The target is the protein with UniProt accession Q9ZU90.

Target sequence: MKTELEEEEEEEWRSVHEVLLIVLPYLHSLFELLSMIRVSRSLRDAIRDETALWTKLVIEPPLSSRLTDDILSEFSSKSAGKLKTLILRQCLMVTNKGLRRVVDANPLITKIIVPGCSGLTPEGIMECVESLSKNNHKLETLHINGVNGFTKQHLSALYTYLSSEGTIDLEVCPKCDEVRMIPSCSRESCNQKQRKCRGCWLCIPRCAECAVCLVGSDTESQEAACGNDDVLCLECWLVLPKCRFCNKPYCTNHSSRRHEIAITDAASRPSFECEACYYRAGTNPYEVDYQI

Starting minibinder: TDQERINDYMQEANELQDEGNYELAVLMFFLAILISRELGDKTMVAQIYNRLATLFSQMGNHELAIWWYMFALDVATELGDQETIQDVRDELERIKSQHE

Folding the sequences together gives this model.
């Protein structure tokens, strides 16, 4: 009799506030926060009162494609000048002025991570970092890959504004002497003192998925569907979804180029057609009416 | 197990959503997302995104519903999951045609 009744002791419904506190540390993006705010006034008010949330602002796809300087200022204002970490991934519409406004309003920023923000320039980044250096404030992290035009002089000057353990995701490539991102390589043979694989993406052939180098006589590269002679290591090739026709995968970054294949059999497994196979079929008169 | 926890959170979230308790439903879906991301179960993540989209559609917030469907579509496309891709596109068309 009591067996069904006492099984309810694990039905302790945590209050909305208690469950929210468990979830909050693991929310990664502004879009997740904005979604919760729209559920109820209770969630909105609880999120607004949690000041630790508003020291970090993360904007990434798909929201990043809509982010203007004015919208960025609006979202950053929620920190009330307490922002410490700013992460903008692929925010193509953000300009030097928009970034500068956020930095000027938030003098406590220690991390600026703006990969793929091609609307920014080295001069704009320099101005922001110089502004933050006032009052003995030291920047800890500066990730600026995808911003074009950094020189050695820029890089040297940027390091004068960082803390002693501060990091920049660009360095001088030992192969081409340009300021580039230099991926790390996890291959065991590259952990040796050889340093032969140390170089930027233009100088060292690498797996398009995991960035391990593909130099040396015992490395076999696999073709990717991504184009431009992109290649994969065997390990990544084996696990990535493949084009149904040519058996070549896209890397994760290019997965949006897949074309759906209509499924005519319920037992058929999901698959895609890569761009090369899709366009070849469309231009081949023999294949013009093919059905997959 | 973690998979059983995901299933429990999903079942609980669905029941709460059916009862109109959207506050707890959203939180249970996010608990399931946290475990699913930790396990690398992108198929489950796409399913949860789809459920969140349905939840916002039921609340009348069609803009957020469309965005959560687009999240589900992005993950399903990465996986090559044609069934999920088609389901999400069908739901997007329903929202657009009925939003008049």
């Amino acid at each position: 009799m009591k067996t069904e009744l006492e099984e309810e002791e694990e039905e302790e419904w945590r209050s909305v506030h208690e469950v929210l506190l468990i979830v909050l540390p693991y929310l990664h993006s502004l879009f997740e926060l904005l979604s919760m705010i729209r559920v109820s006034r209770s969630l909105r008010d609880a999120i607004r009162d949690e000041t630790a949330l508003w020291t970090k602002l993360v904007i990434e796809p798909p929201l990043s494609s809509r982010l203007t300087d004015d919208i960025l200022s609006e979202f950053s204002s929620k920190s009330a000048g307490k922002l410490k970490t700013l992460i903008l991934r692929q925010c193509l519409m953000v300009t030097n002025k928009g970034l500068r406004r956020v930095v000027d309003a938030n003098p406590l920023i220690t991390k600026i991570i703006v990969p793929g923000c091609s609307g920014l320039t080295p001069e704009g980044i320099m101005e922001c970092v110089e502004s933050l250096s006032k009052n003995n404030h030291k920047l800890e992290t500066l990730h600026i890959n995808g911003v074009n035009g950094f020189t050695k002089q820029h890089l040297s000057a940027l390091y004068t504004y960082l803390s002693s353990e501060g990091t920049i995701d660009l360095e001088v490539c030992p192969k081409c002497d340009e300021v580039r991102m230099i991926p790390s390589c996890s291959r065991e043979s590259c952990n040796q003192k050889q340093r032969k694989c140390r170089g930027c993406w233009l100088c060292i052939p690498r797996c398009a998925e995991c960035a391990v180098c593909l130099v040396g006589s015992d490395t076999e590269s696999q073709e990717a569907a991504c184009g431009n002679d992109d290649v994969l290591c065997l390990e990544c090739w084996l696990v990535l979804p493949k084009c149904r026709f040519c058996n070549k995968p896209y890397c994760t970054n290019h997965s949006s180029r897949r074309h759906e294949i209509a499924i005519t059999d319920a037992a058929s497994r999901p698959s895609f057609e890569c761009e090369a196979c899709y366009y070849r079929a469309g231009t081949n008169p023999y294949e013009v009416d093919y059905q997959i | 197990t973690d998979q059983e926890r995901i299933n429990d959170y999903m079942q609980e979230a669905n029941e709460l959503q059916d009862e109109g308790n959207y506050e707890l439903a959203v939180l249970m879906f996010f608990l399931a997302i946290l475990i699913s991301r930790e396990l690398g179960d992108k198929t489950m993540v796409a399913q949860i995104y789809n459920r969140l989209a349905t939840l916002f559609s039921q609340m009348g917030n069609h803009e957020l519903a469309i965005w959560w469907y687009m999240f589900a579509l992005d993950v399903a496309t990465e996986l090559g999951d044609q069934e999920t891709i088609q389901d999400v596109r069908d739901e997007l068309e329903r929202i657009k045609s009925q939003h008049e």

All structures and binding outcomes described here were computed rather than measured.

## Mutant 1: E12V, W67F, Q82L

Together, E12V, W67F and Q82L were predicted to be harmless, and the starting design remained the running best. In helix 4, F67 held on to target F31 and R66 but exchanged P62 for L63. In helix 5, L82 added target E260 and I263, while V12 stayed outside the interface. Binder E63 lost its salt bridge to target R66, perhaps cancelling the extra packing.

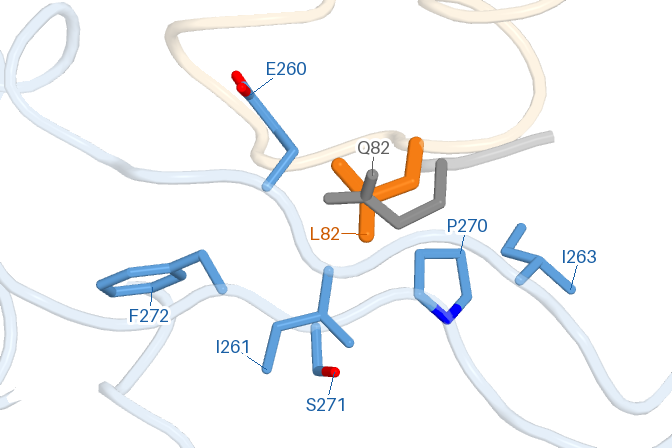
Q82L near target E260, I263, P270 and S271, with the old side chain gray, the new one orange and target residues blue. Each close-up shows one of several predicted models, with close polar atoms joined by dashes; only those that persist from model to model count as bonds in the text.

## Mutant 2: L34F, L39H, G40N

The mutant carrying L34F, L39H and G40N scored above the start and became the running best. In helix 2, leucine 34 had touched only target Y26, whereas the larger phenylalanine ring also reached target V23 and L27. Binder positions 39 and 40 made no lasting contact before or after. Fuller coverage of this hydrophobic patch is a plausible explanation, although L34F was never tested alone.

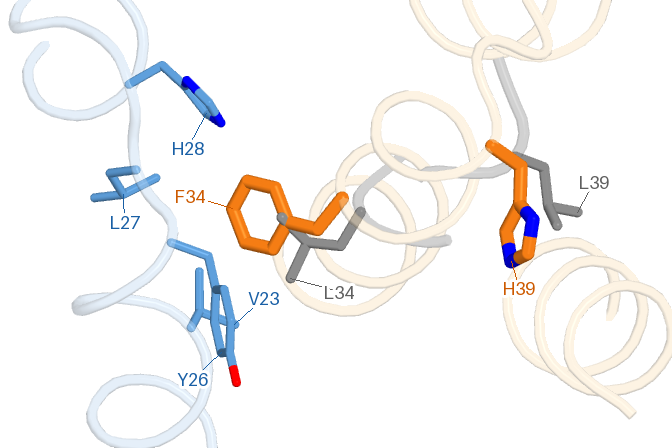
L34F and L39H with target V23, Y26, L27 and H28.

## Mutant 3: M70R

M70R, in helix 4, left predicted affinity about the same and was not kept. Methionine had no persistent partner on the target. The long arginine side chain lay against target Y290, but binder E23 lost contact with target V16.

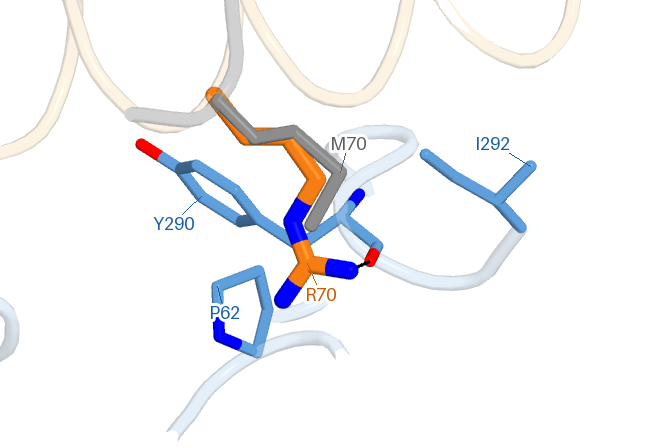
M70R with target P62, Y290 and I292.

## Mutant 4: M70K

M70K was predicted to be helpful and joined the running best. Lysine, like methionine, made no stable contact with the target. Elsewhere, binder L27 gained target M36 and L43, while binder F34 lost target V23. A charged residue may suit this position, but arginine had brought no gain, and the contacts do not clearly explain the difference.

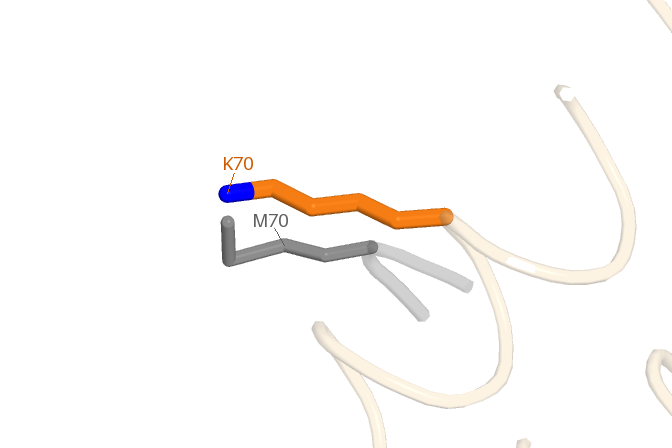
M70K, with no target residue near enough to be drawn.

## Mutant 5: I33M, K70R

With I33M and K70R, the design scored about level with the running best, which stood. In helix 2, M33 grazed target E32, which isoleucine had not steadily reached, and position 70 remained unengaged. Binder E23 gained a hydrogen bond to target S42 but approached the similarly charged target E12, changes that may have offset each other.

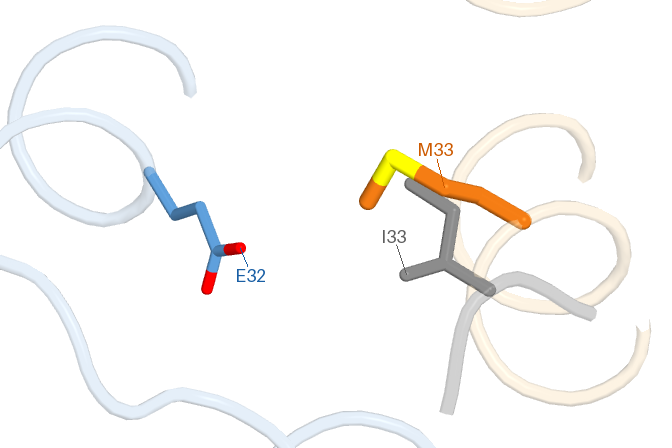
I33M beside target E32.

## Mutant 6: K70R, F71W

Combining K70R with F71W was predicted to be harmless, and neither was adopted. In helix 4, tryptophan rested on target F31 and P62 just as phenylalanine had, so the larger ring found no new partner. R70 found none either.

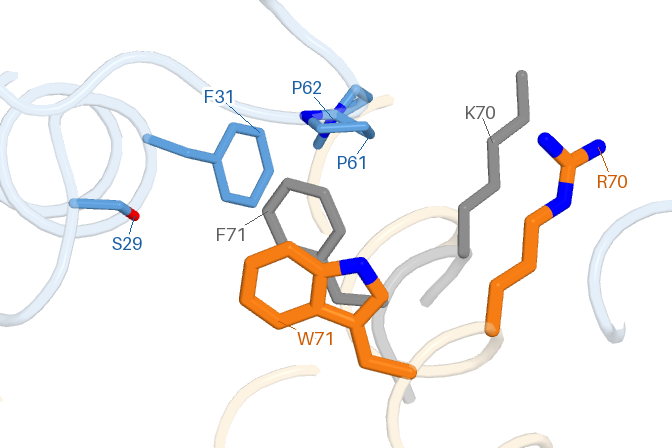
F71W and K70R with target S29, F31, P61 and P62.

## Mutant 7: K70R, D74Y

The K70R and D74Y mutant underperformed the running best in silico and was dropped. Neither helix 4 position had been engaged before. Y74 now lay against target P61 and P62, but the binder shifted and R70 sat near target R66, another positive charge. Binder L24 and L27 also lost hydrophobic contacts. Repulsion and poorer helix 2 packing may have outweighed the tyrosine's contribution.

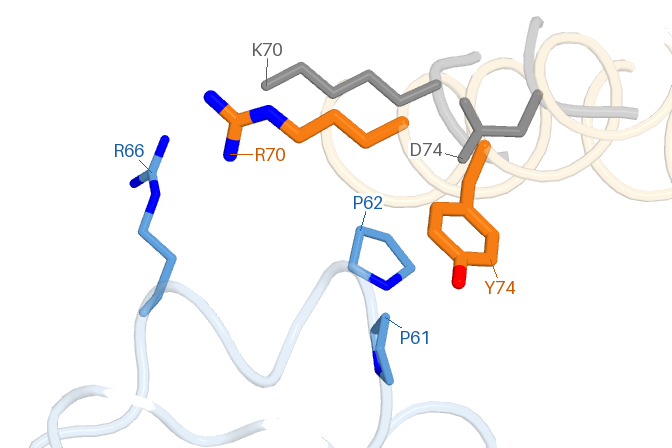
D74Y and K70R with target P61, P62 and R66.

## Mutant 8: F56M, K70R

Predicted affinity was far lower with F56M and K70R, and the pair was discarded. F56, in helix 3, had rested on target S35 and V39, but the mutant could not be placed reliably on the target. Since K70R had been tolerated in other pairings, exchanging a rigid ring for flexible methionine is the likelier cause.

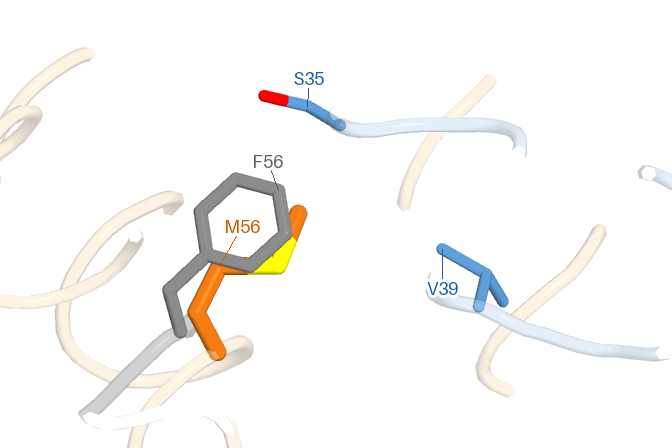
F56M with target S35 and V39.

## Mutant 9: I33L, K70R

I33L with K70R scored slightly above the running best, and both were carried forward. Unlike isoleucine, L33 brushed target E32, while position 70 still had no steady partner. Helix 2 lost some packing against target V16, V19 and M36, so the contacts do not account for this small gain.

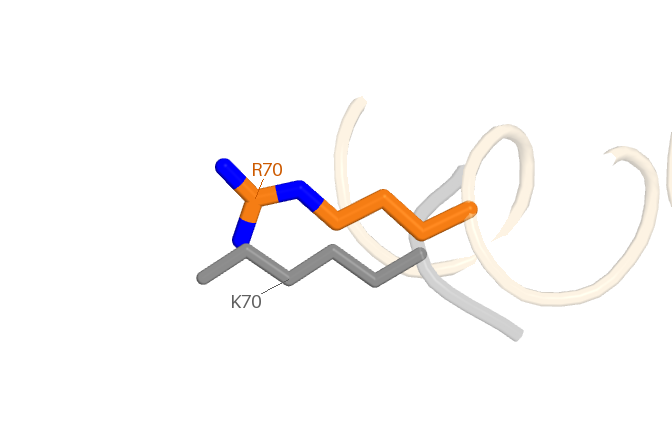
K70R, with no target residue close enough to show.

## Mutant 10: L33I, Q82I

The replacements L33I and Q82I were together predicted to be harmful and were not retained. Q82 had only skimmed target S271, whereas I82 packed against target I263, S268, R269 and P270. I33 gave up the light touch on target E32. The binder also moved, and its L27 and M28 lost target V23 and V19, respectively. The helix 5 contacts may have come at the expense of helix 2.

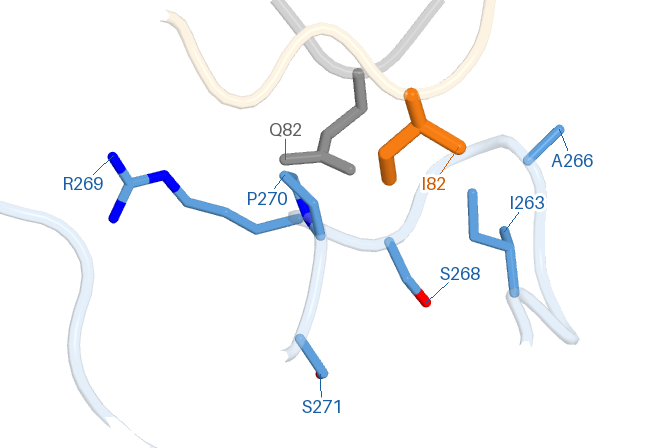
Q82I with target I263, S268, R269 and P270.

## Mutant 11: E23Q, R37Y

E23Q and R37Y scored far below the running best, which was unchanged. At opposite ends of helix 2, E23 had hydrogen-bonded to target S40 and R37 had formed a salt bridge with target E32. With both charges gone, no dependable binding arrangement emerged. Tyrosine cannot make that salt bridge, but either replacement could have been responsible.

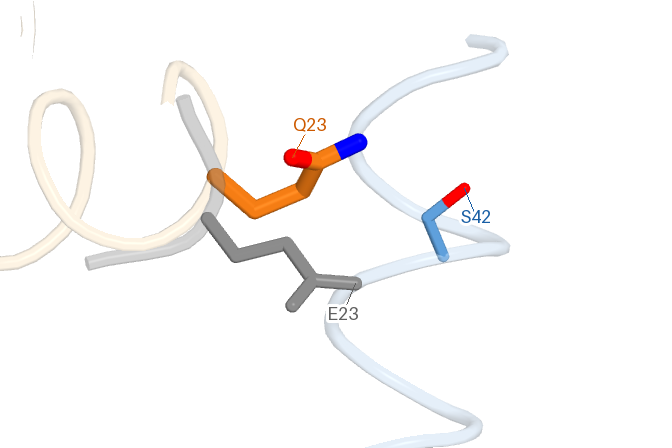
E23Q near target S42, with the old binder laid onto the new pose.

## Mutant 12: V26L, L33I

With V26L and L33I, predicted affinity was far lower, and neither was kept. In helix 2, valine 26 had touched target V39, and leucine reached target M36 as well. I33 no longer grazed target E32, and binder L64 lost target S35. Leucine may be too bulky here, though these modest contact changes do not explain so large a drop.

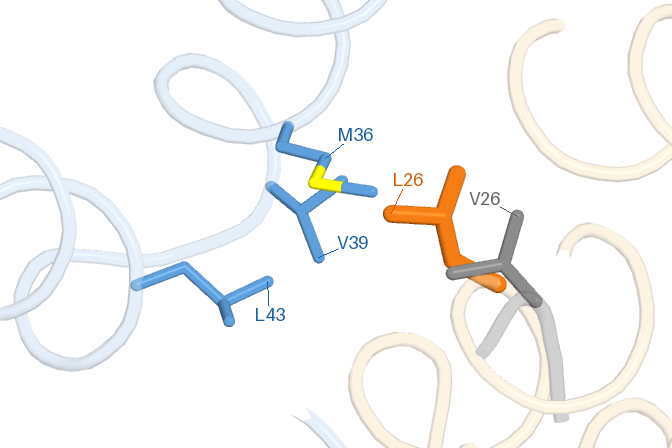
V26L with target M36, V39 and L43.

## Mutant 13: M59L, Q82R

M59L with Q82R was predicted to be harmless, leaving the running best in place. In helix 3, leucine preserved methionine's contact with target V39. R82 reached much further than glutamine, packing along the target and hydrogen-bonding to its backbone at A266, A267 and S268. Such bonds may add little when they displace water and immobilize a flexible side chain.

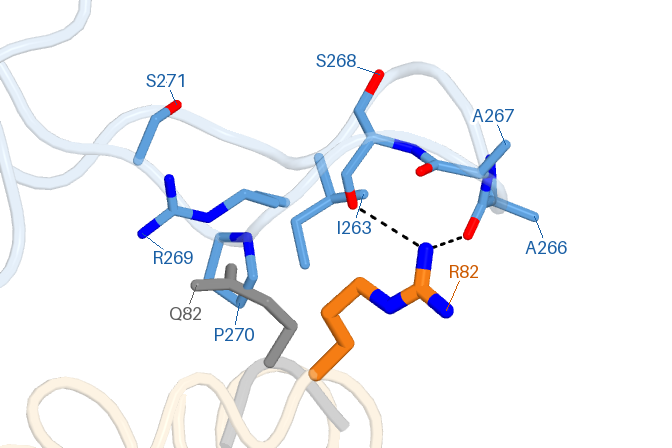
Q82R with target I263, A266, A267, S268, R269 and P270.

## Mutant 14: L33I, Q86F

L33I combined with Q86F slightly underperformed in silico and was set aside. Position 86, in helix 5, had no lasting target contact as either residue, and I33 again lost the touch on target E32. The reversion, or a hydrophobic ring left without a partner, could explain the small decline.

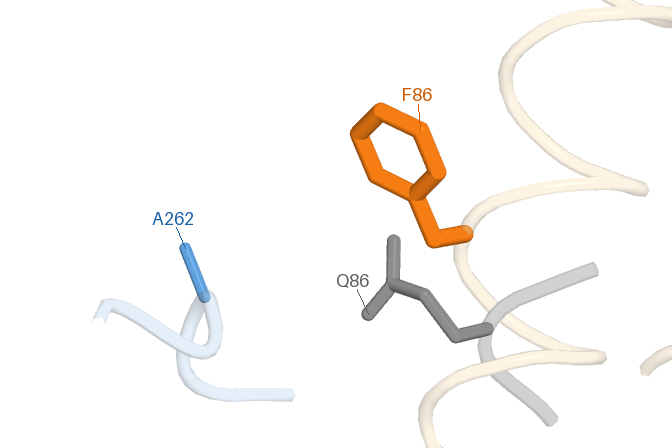
Q86F near target A262.

## The best design and what the target favors

Mutant 9 was the best overall, with predicted affinity far higher than the start, although its modelled interface was only moderately certain. It carried I33L, L34F, L39H, G40N and M70R.

Final sequence: TDQERINDYMQEANELQDEGNYELAVLMFFLALFISREHNDKTMVAQIYNRLATLFSQMGNHELAIWWYRFALDVATELGDQETIQDVRDELERIKSQHE

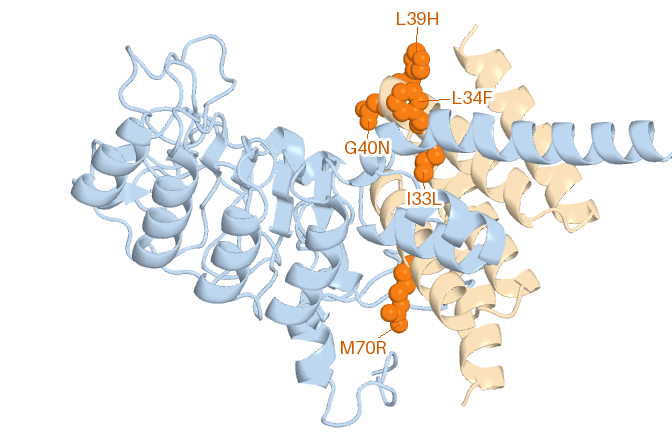
The final complex, with the target pale blue, the binder pale orange and side chains that differ from the start as orange spheres.

The predictions favored a hydrophobic face on binder helix 2, where L24, V26, L27, M28, F30, L31 and F34 covered the target between V16 and V39. Within that helix they leaned toward a small side chain at 26, leucine at 33 and an aromatic ring at 34, though none was tested alone. Charged E23 and R37 flanked this face, pairing with target S40 and E32. Binder F56 and M59 covered target V39, with a ring apparently preferred at 56 and leucine tolerated at 59. Binder L64 and the aromatic W67, W68 and F71 gathered around target F31.

The predictions argued against removing both flanking charges, enlarging position 26, losing the ring at 56 or bringing a positive charge near target R66. Mutants with extra contacts from binder position 74 or 82 never improved on the running best, suggesting that preserving the central hydrophobic fit mattered more than extending its edge.